# Reading the interface between a minibinder and a Treponema acylphosphatase

Our target was an acylphosphatase from Treponema, or possibly one domain of it. The site lay mostly along its helices, where aromatic and other nonpolar side chains sat beside several acidic ones.

The target sequence: MRRKRWVLHMRKETSPNTGRKAARAFVEGRVQGVGFRYWTVQVAREFGITGWVRNCPDYSVEIFAEGEGSALYDFFDAVQHTHPRAYISNFTVTAAQYQGLPSFEILF

The starting design, a helical minibinder of 71 residues: ELSFKPNATSPQGRIAAYLGNLILRKESRRNGNIAALIRRFERRLARTPDSDPHAVMREAMERVLAFLRSQ

In silico complex, binder last:
Amino acid sequence: MRRKRWVLHMRKETSPNTGRKAARAFVEGRVQGVGFRYWTVQVAREFGITGWVRNCPDYSVEIFAEGEGSALYDFFDAVQHTHPRAYISNFTVTAAQYQGLPSFEILF
Amino acid sequence: ELSFKPNATSPQGRIAAYLGNLILRKESRRNGNIAALIRRFERRLARTPDSDPHAVMREAMERVLAFLRSQ
């Protein structure tokens, strides 16, 4: 069984504000029209994650997330595994530039 | 760190147990005091809306509390 490779990539990225990191996720599958963005917001707030989530024209979802490294890992783990109606066929995470966003919001 | 056995048979129950364990492990790494954890999860549950979009999160916190209260 493959390990979560994206965790290793996130560990290599450190923001200028020591300890906080940023990552971008691209989520494919049955992920639009099932309340996935709303769920993502709720999970982000539980783990102290700032950023945004949006539906993409190709029916995928994009997430930008910032937070402490372990919290960011837990956030993506939860988002990937805990939505009762979504079916995720692909979940790709890359390191991103920390922006210092103040909250977690849905972008339209 | 603390965790509990995900003793659930429904899809929502399994997901709630998974989420509850993630949250509990996070919180217990910072502070393993059972009484403090119970108070923290009680506050979180009180702040969680009693509506359909929040059902998994509510059940996760309820499962964590049941475990902590059994310790």
């Amino acid at each position: 069984m493959r390990r979560k490779r994206w965790v290793l990539h996130m560990r290599k990225e450190t923001s200028p504000n020591t300890g906080r990191k940023a990552a971008r996720a691209f989520v494919e599958g049955r992920v639009q029209g099932v309340g996935f963005r709303y769920w993502t917001v709720q999970v982000a707030r539980e783990f102290g994650i700032t950023g945004w989530v949006r539906n993409c024209p190709d029916y995928s979802v994009e997430i930008f997330a910032e937070g402490e490294g372990s919290a960011l890992y837990d956030f993506f783990d939860a988002v990937q595994h805990t939505h009762p109606r979504a079916y995720i066929s692909n979940f790709t995470v890359t390191a991103a530039q920390y922006q210092g966003l103040p909250s977690f919001e849905i972008l339209f | 760190e603390l965790s509990f056995k995900p003793n659930a048979t429904s899809p929502q129950g399994r997901i709630a147990a998974y989420l509850g364990n993630l949250i509990l492990r996070k919180e217990s790494r910072r502070n393993g005091n059972i009484a403090a954890l119970i108070r923290r999860f009680e506050r979180r549950l009180a702040r969680t809306p009693d509506s359909d979009p929040h059902a998994v999160m509510r059940e996760a916190m309820e499962r964590v509390l049941a475990f902590l209260r059994s310790q």

Every structure and binding outcome here was computed, and none came from an assay.

At the start, the binder's first helix lay against target Phe47, Asp77, His81 and Thr82. Its second helix reached target Glu46, while the following loop and third helix covered Tyr38, Trp39 and Gln42. Each trial was built on, and compared with, the best design so far, which we will call the parent sequence.

## Trial 1: p.Ile23Leu

With p.Ile23Leu, predicted binding was stronger. In the first helix, isoleucine had touched target Glu46 and Phe47, whereas leucine rested on Phe47 alone. The two are the same size, so shape probably mattered: leucine branches farther from the backbone and generally suits a helix better. This variant became the parent sequence.

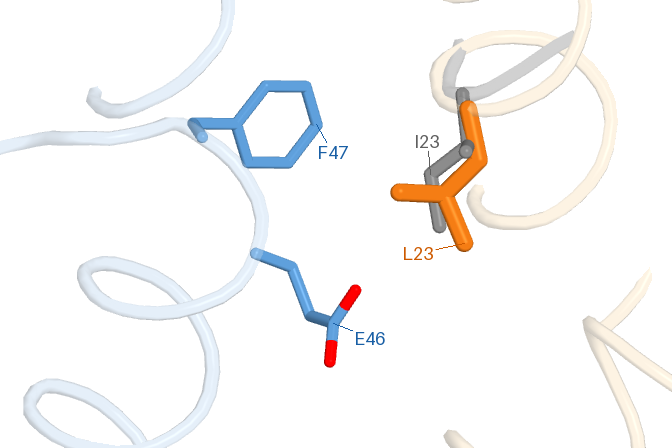
Binder p.Ile23Leu, with the old side chain in gray, the new one in orange, and target Glu46 and Phe47 in blue. Only one of the repeated predictions is pictured each time, with dashes for its possible hydrogen bonds; the description keeps to bonds found in a majority of the models.

## Trial 2: p.Pro53Gly

The loop mutation p.Pro53Gly was predicted to be harmless, though no improvement. Proline had leaned on target Tyr38, while glycine made a backbone hydrogen bond to Gln42, and binder Tyr18 picked up target Thr82. The trade seemed about even, and the parent sequence stayed.

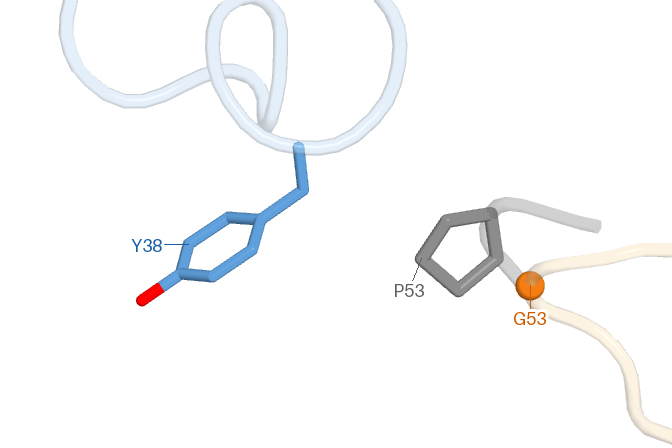
Binder p.Pro53Gly with target Tyr38.

## Trial 3: p.Ile15Leu/p.Leu23Ile/p.Val56Ile

Combining p.Ile15Leu/p.Leu23Ile/p.Val56Ile gave a large predicted loss. Binder Ile15, in the first helix, had touched target Thr82 and Pro84, and Val56, in the third, had touched Trp39 and Pro84. The variant could not be placed reliably, so we have no new contacts to read. All three swaps were conservative, but one undid the helpful leucine at Phe47, and the others may have disturbed a close fit. None was kept.

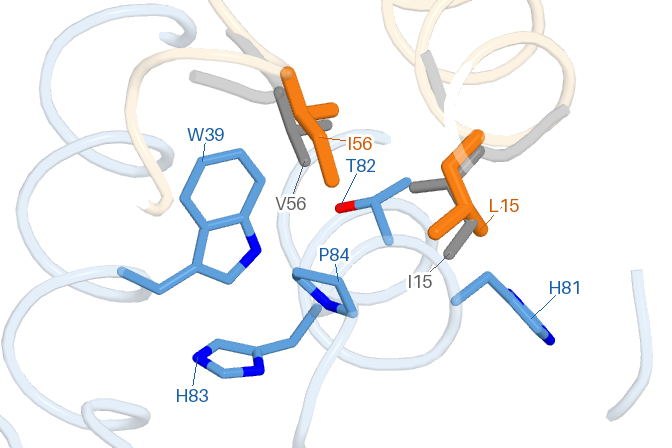
Binder p.Ile15Leu/p.Val56Ile with target Trp39, Thr82, Pro84 and their neighbors.

## Trial 4: p.Leu22Val/p.Arg44Val/p.His54Tyr

The set p.Leu22Val/p.Arg44Val/p.His54Tyr was computed to be highly unfavorable and was dropped. Binder Leu22 had lain against target Asp77 and Ala78, second-helix Arg44 had paired with Glu46, and loop His54 had hydrogen-bonded to Tyr38 and Gln42. No dependable complex emerged. Valine cannot replace arginine's salt bridge, a plausible cost that this trial did not isolate.

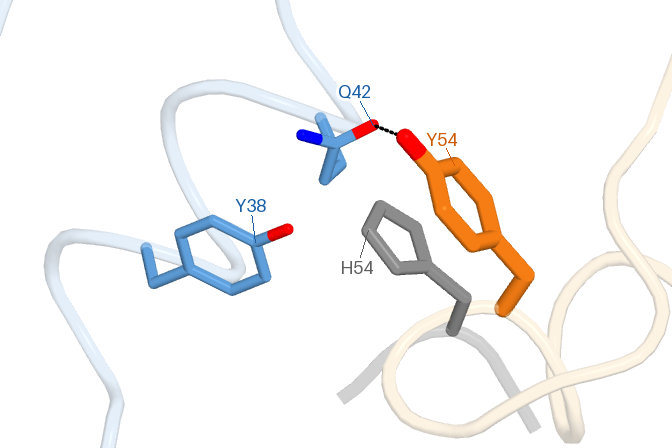
Binder p.His54Tyr with target Tyr38 and Gln42.

## Trial 5: p.Pro53Ile

Predicted binding was essentially unchanged by p.Pro53Ile. Isoleucine gave up proline's contact with target Tyr38 and only grazed Trp39 and Gln42, suggesting that little depended on this loop side chain. The parent sequence kept its proline.

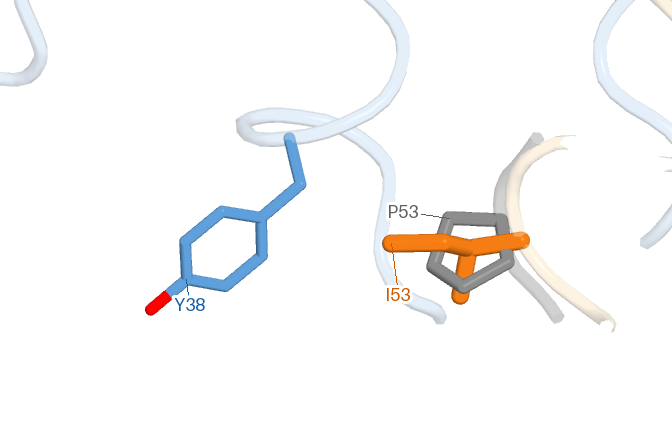
Binder p.Pro53Ile with target Tyr38.

## Trial 6: p.Leu23Lys/p.Lys26Asp/p.Arg29Asn

In the first helix, p.Leu23Lys/p.Lys26Asp/p.Arg29Asn made predicted binding much weaker. Binder Leu23 and Lys26 had covered target Phe47, and Arg29 had formed a salt bridge with Asp74. The variant had no trustworthy placement and was set aside. It probably lost nonpolar cover for the ring, while also bringing negative charge toward an acidic surface.

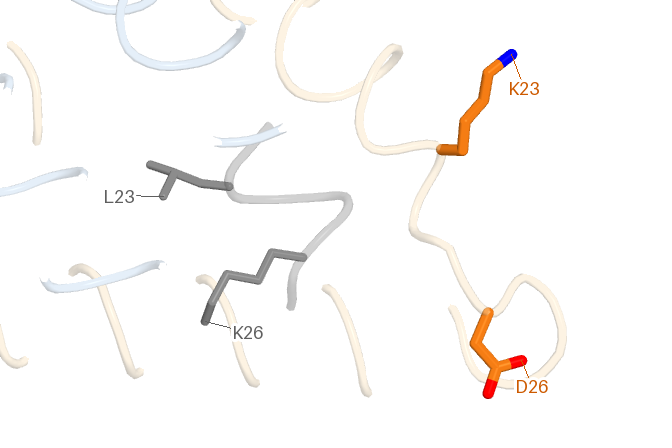
Binder p.Leu23Lys/p.Lys26Asp, with the old binder overlaid on the new pose.

## Trial 7: p.Tyr18Leu/p.Pro53Met/p.Met57Tyr

Together, p.Tyr18Leu/p.Pro53Met/p.Met57Tyr were predicted to be very harmful. Binder Tyr18 had hydrogen-bonded to target Asp77 and rested on His81, while third-helix Met57 had lain against Trp39 and Glu46. Leucine lacks the hydroxyl, and a rigid ring may not fit where flexible methionine did. Those seemed likelier causes than the tolerant position 53, but the new geometry was uncertain. The parent sequence stood.

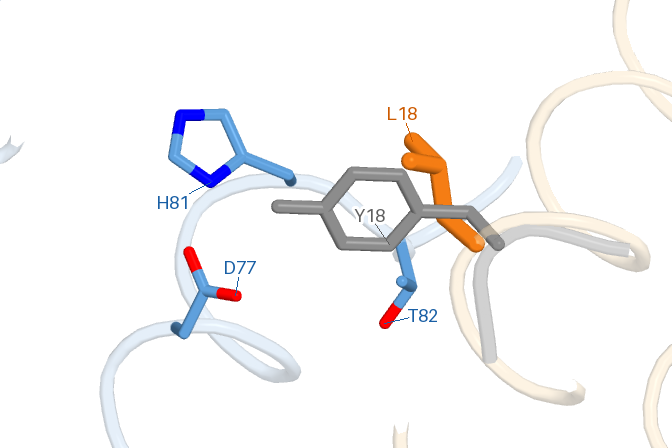
Binder p.Tyr18Leu with target Asp77, His81 and Thr82.

## Trial 8: p.Ile15Glu/p.Lys26Met/p.Pro53Tyr

A steep predicted loss followed p.Ile15Glu/p.Lys26Met/p.Pro53Tyr, which went no further. Binder Ile15 had met target Thr82 and Pro84, Lys26 had met Phe47, and Pro53 had met Tyr38. Burying glutamate's charge in place of isoleucine could be costly, although without a credible new arrangement that remained a guess.

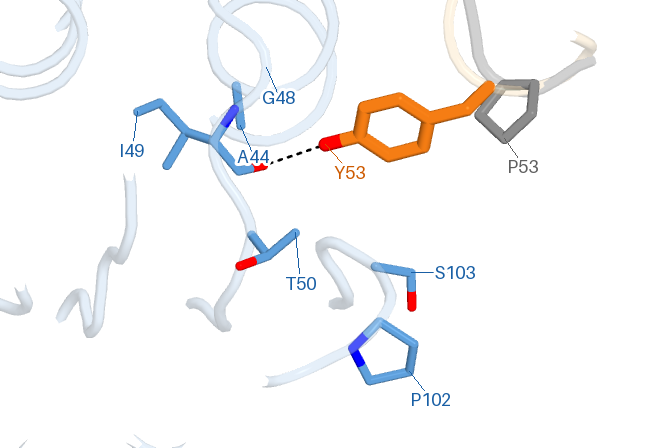
Binder p.Pro53Tyr, with the old binder overlaid on the new pose, beside target residues including Ala44, Ile49 and Pro102.

## Trial 9: p.Arg25Tyr/p.Pro53Leu/p.Met57Ser

With p.Arg25Tyr/p.Pro53Leu/p.Met57Ser, predicted binding was far weaker, and the parent sequence was retained. First-helix Arg25 had only brushed target Asp74, and Pro53 had already proved replaceable. Suspicion therefore fell on binder position 57, where a short, polar serine could hardly cover target Trp39 as methionine had. The modelled complex was too uncertain to confirm this.

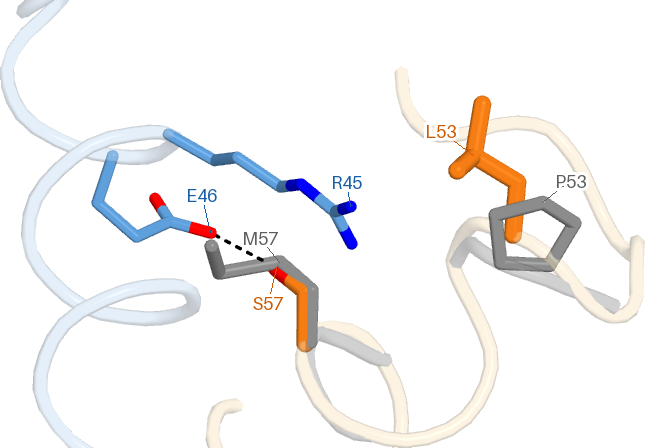
Binder p.Pro53Leu/p.Met57Ser, with the old binder overlaid on the new pose, beside target Arg45 and Glu46.

## Trial 10: p.Leu22Ile/p.Met57Arg/p.Met61Tyr

The combination p.Leu22Ile/p.Met57Arg/p.Met61Tyr was computed to be strongly unfavorable. Binder Leu22 had contacted target Asp77 and Ala78, and both third-helix methionines had touched Glu46. Arginine might seem a natural partner for that acid, but it also had to replace Met57 against target Trp39. No clear binding geometry emerged to separate the three effects, and all were discarded.

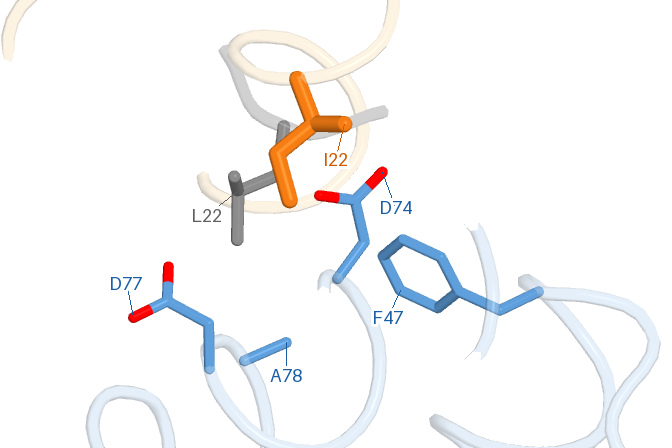
Binder p.Leu22Ile with target Phe47, Asp74, Asp77 and Ala78.

## Trial 11: p.Leu22Val/p.Leu23Tyr/p.Lys26Thr

In the first helix, p.Leu22Val/p.Leu23Tyr/p.Lys26Thr produced a predicted gain. Binder position 22 shifted from target Asp77 and Ala78 to Phe47 and Asp74. Binder Tyr23 and Thr26 both preserved contact with Phe47 while adding hydrogen bonds, to target Glu46 and Asp74 respectively. Nearby, binder Arg25 gained a salt bridge to target Asp77.

Side chains offering both a carbon surface and a hydroxyl can suit a ring flanked by acids, but no single mutation could take the credit. All three entered the parent sequence.

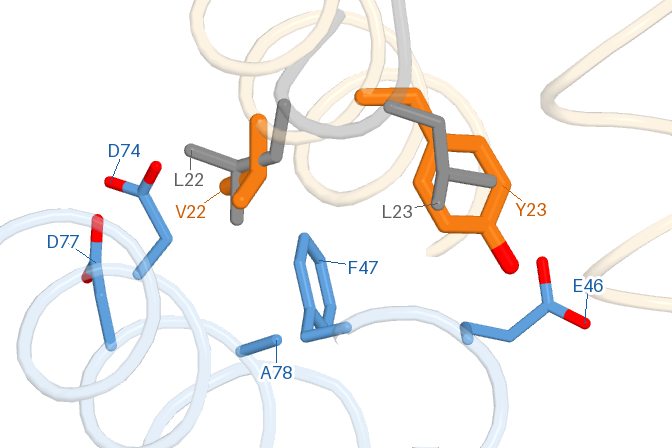
Binder p.Leu22Val/p.Leu23Tyr with target Glu46, Phe47, Asp74, Asp77 and Ala78.

## Trial 12: p.Tyr18Asn/p.Arg25Leu/p.His54Ala

Predicted binding became much weaker with p.Tyr18Asn/p.Arg25Leu/p.His54Ala, so the set was left behind. Binder Tyr18 had hydrogen-bonded to target Asp77 and His81, Arg25 had paired with Asp74 and Asp77, and His54 had hydrogen-bonded to Gln42. Shortening or removing so many polar groups at once may explain why the variant found no convincing position on the target.

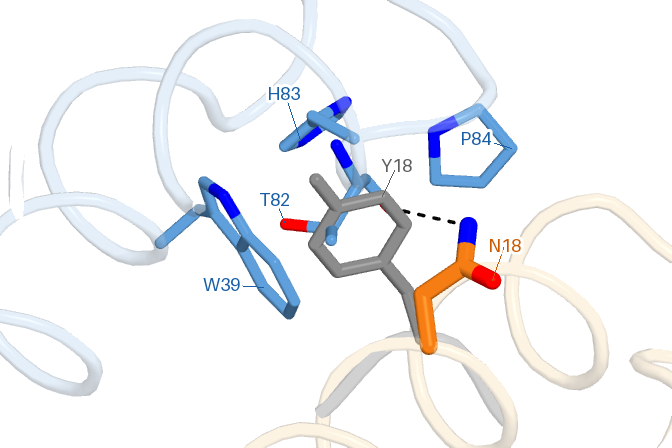
Binder p.Tyr18Asn, with the old binder overlaid on the new pose, beside target Trp39, Thr82, His83 and Pro84.

## Trial 13: p.Val22Leu

On its own, p.Val22Leu was predicted to be harmful. Leucine returned to target Asp77 and Ala78, giving up valine's contacts with Phe47 and Asp74. Binder Tyr23 lost its hydrogen bond to target Glu46, although binder His54 gained one to Tyr38. The smaller residue apparently fitted better with these particular neighbors, and valine stayed.

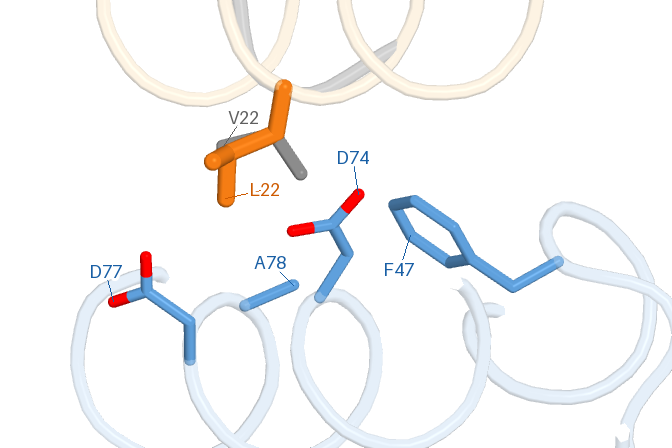
Binder p.Val22Leu, with the old binder overlaid on the new pose, beside target Phe47, Asp74, Asp77 and Ala78.

## Trial 14: p.Tyr23Leu

On its own, p.Tyr23Leu was predicted to be helpful. Leucine retained target Phe47 but surrendered tyrosine's packing and hydrogen bond with Glu46, while binder His54 gained a hydrogen bond to target Tyr38. A good nonpolar fit seemed to matter more here than a bond to the acid. Leucine joined the parent sequence, and its advantage implied that the gain in trial 11 had come from the changes at 22 and 26, taken together.

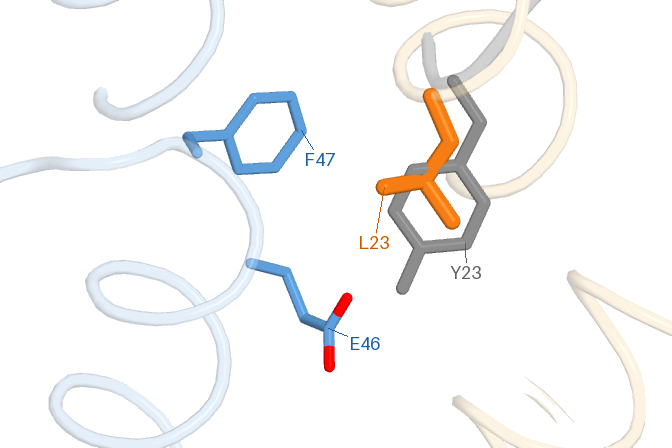
Binder p.Tyr23Leu with target Glu46 and Phe47.

## Trial 15: p.Val22Leu/p.Pro53Gly/p.Met61Lys

The set p.Val22Leu/p.Pro53Gly/p.Met61Lys was computed to be favorable and was carried forward. Binder Leu22 now reached target Phe47 as well as Asp77 and Ala78. Gly53 exchanged contact with target Tyr38 for a backbone hydrogen bond to Gln42, and Lys61 turned simple packing against Glu46 into a salt bridge.

It is tempting to credit the lysine, since the other mutations had been unfavorable or neutral alone. But those trials used different parent sequences, and lysine was never tested by itself.

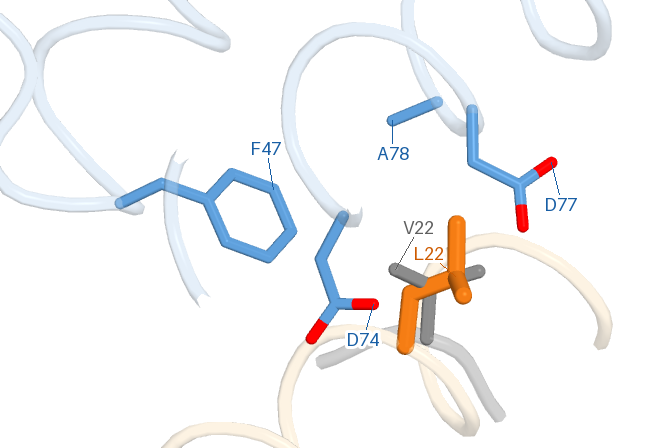
Binder p.Val22Leu with target Phe47, Asp74, Asp77 and Ala78.

## Trial 16: p.Leu23Lys

The single mutation p.Leu23Lys caused a large predicted loss and was rejected. Leucine had sat against target Phe47, and with lysine the binder could no longer be placed with confidence. Despite the acids nearby, this spot apparently did not tolerate a charge against the ring, which may also help explain trial 6.

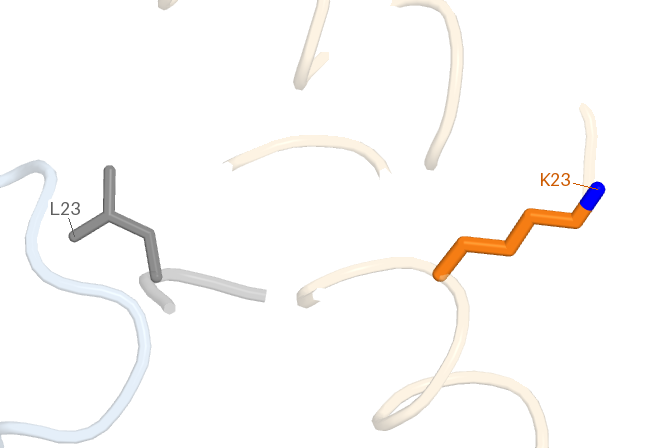
Binder p.Leu23Lys, with the old binder overlaid on the new pose.

## The resulting design and what this target wants

The best design overall came from trial 15, with a confidently modelled interface and far stronger predicted binding than the start. Its net change was p.Ile23Leu/p.Lys26Thr/p.Pro53Gly/p.Met61Lys.

Its sequence: ELSFKPNATSPQGRIAAYLGNLLLRTESRRNGNIAALIRRFERRLARTPDSDGHAVMREAKERVLAFLRSQ

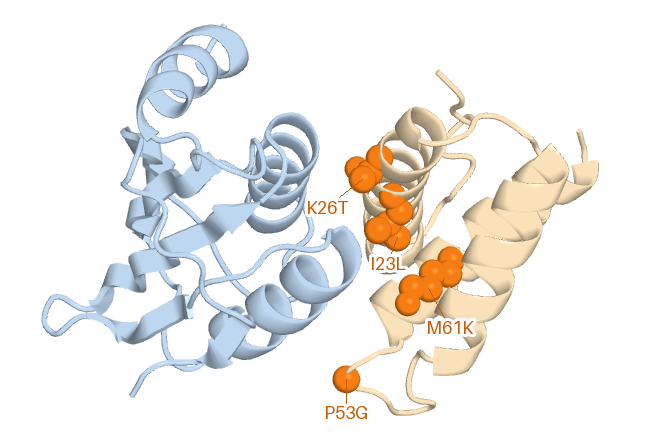
The whole final complex, with the target in pale blue, the binder in pale orange, and side chains that differ from the start as orange spheres.

So what did the predictions favor? At the center, they favored nonpolar side chains: binder Leu19, Leu22 and Leu23 around target Phe47, Val56 and Met57 against Trp39, and Ile15 on Thr82. The evidence was clearest for leucine at 23, while the choice between valine and leucine at 22 appeared to depend on context.

Around that center, they favored partners for the target's acids. Binder Tyr18 and Thr26 supplied hydrogen bonds to Asp77 and Asp74, Arg25 and Arg29 added salt bridges in the same patch, and Arg44 and Lys61 paired with Glu46. Loop position 53 was forgiving.

Above all, the predictions argued against lysine at binder position 23. More tentatively, because those mutations came in groups, they argued against acids at 15 or 26, replacing Tyr18 or Met57, and removing the interface arginines. The favored binder kept its positive charges at the acidic rim and met the target's aromatic rings with nonpolar side chains.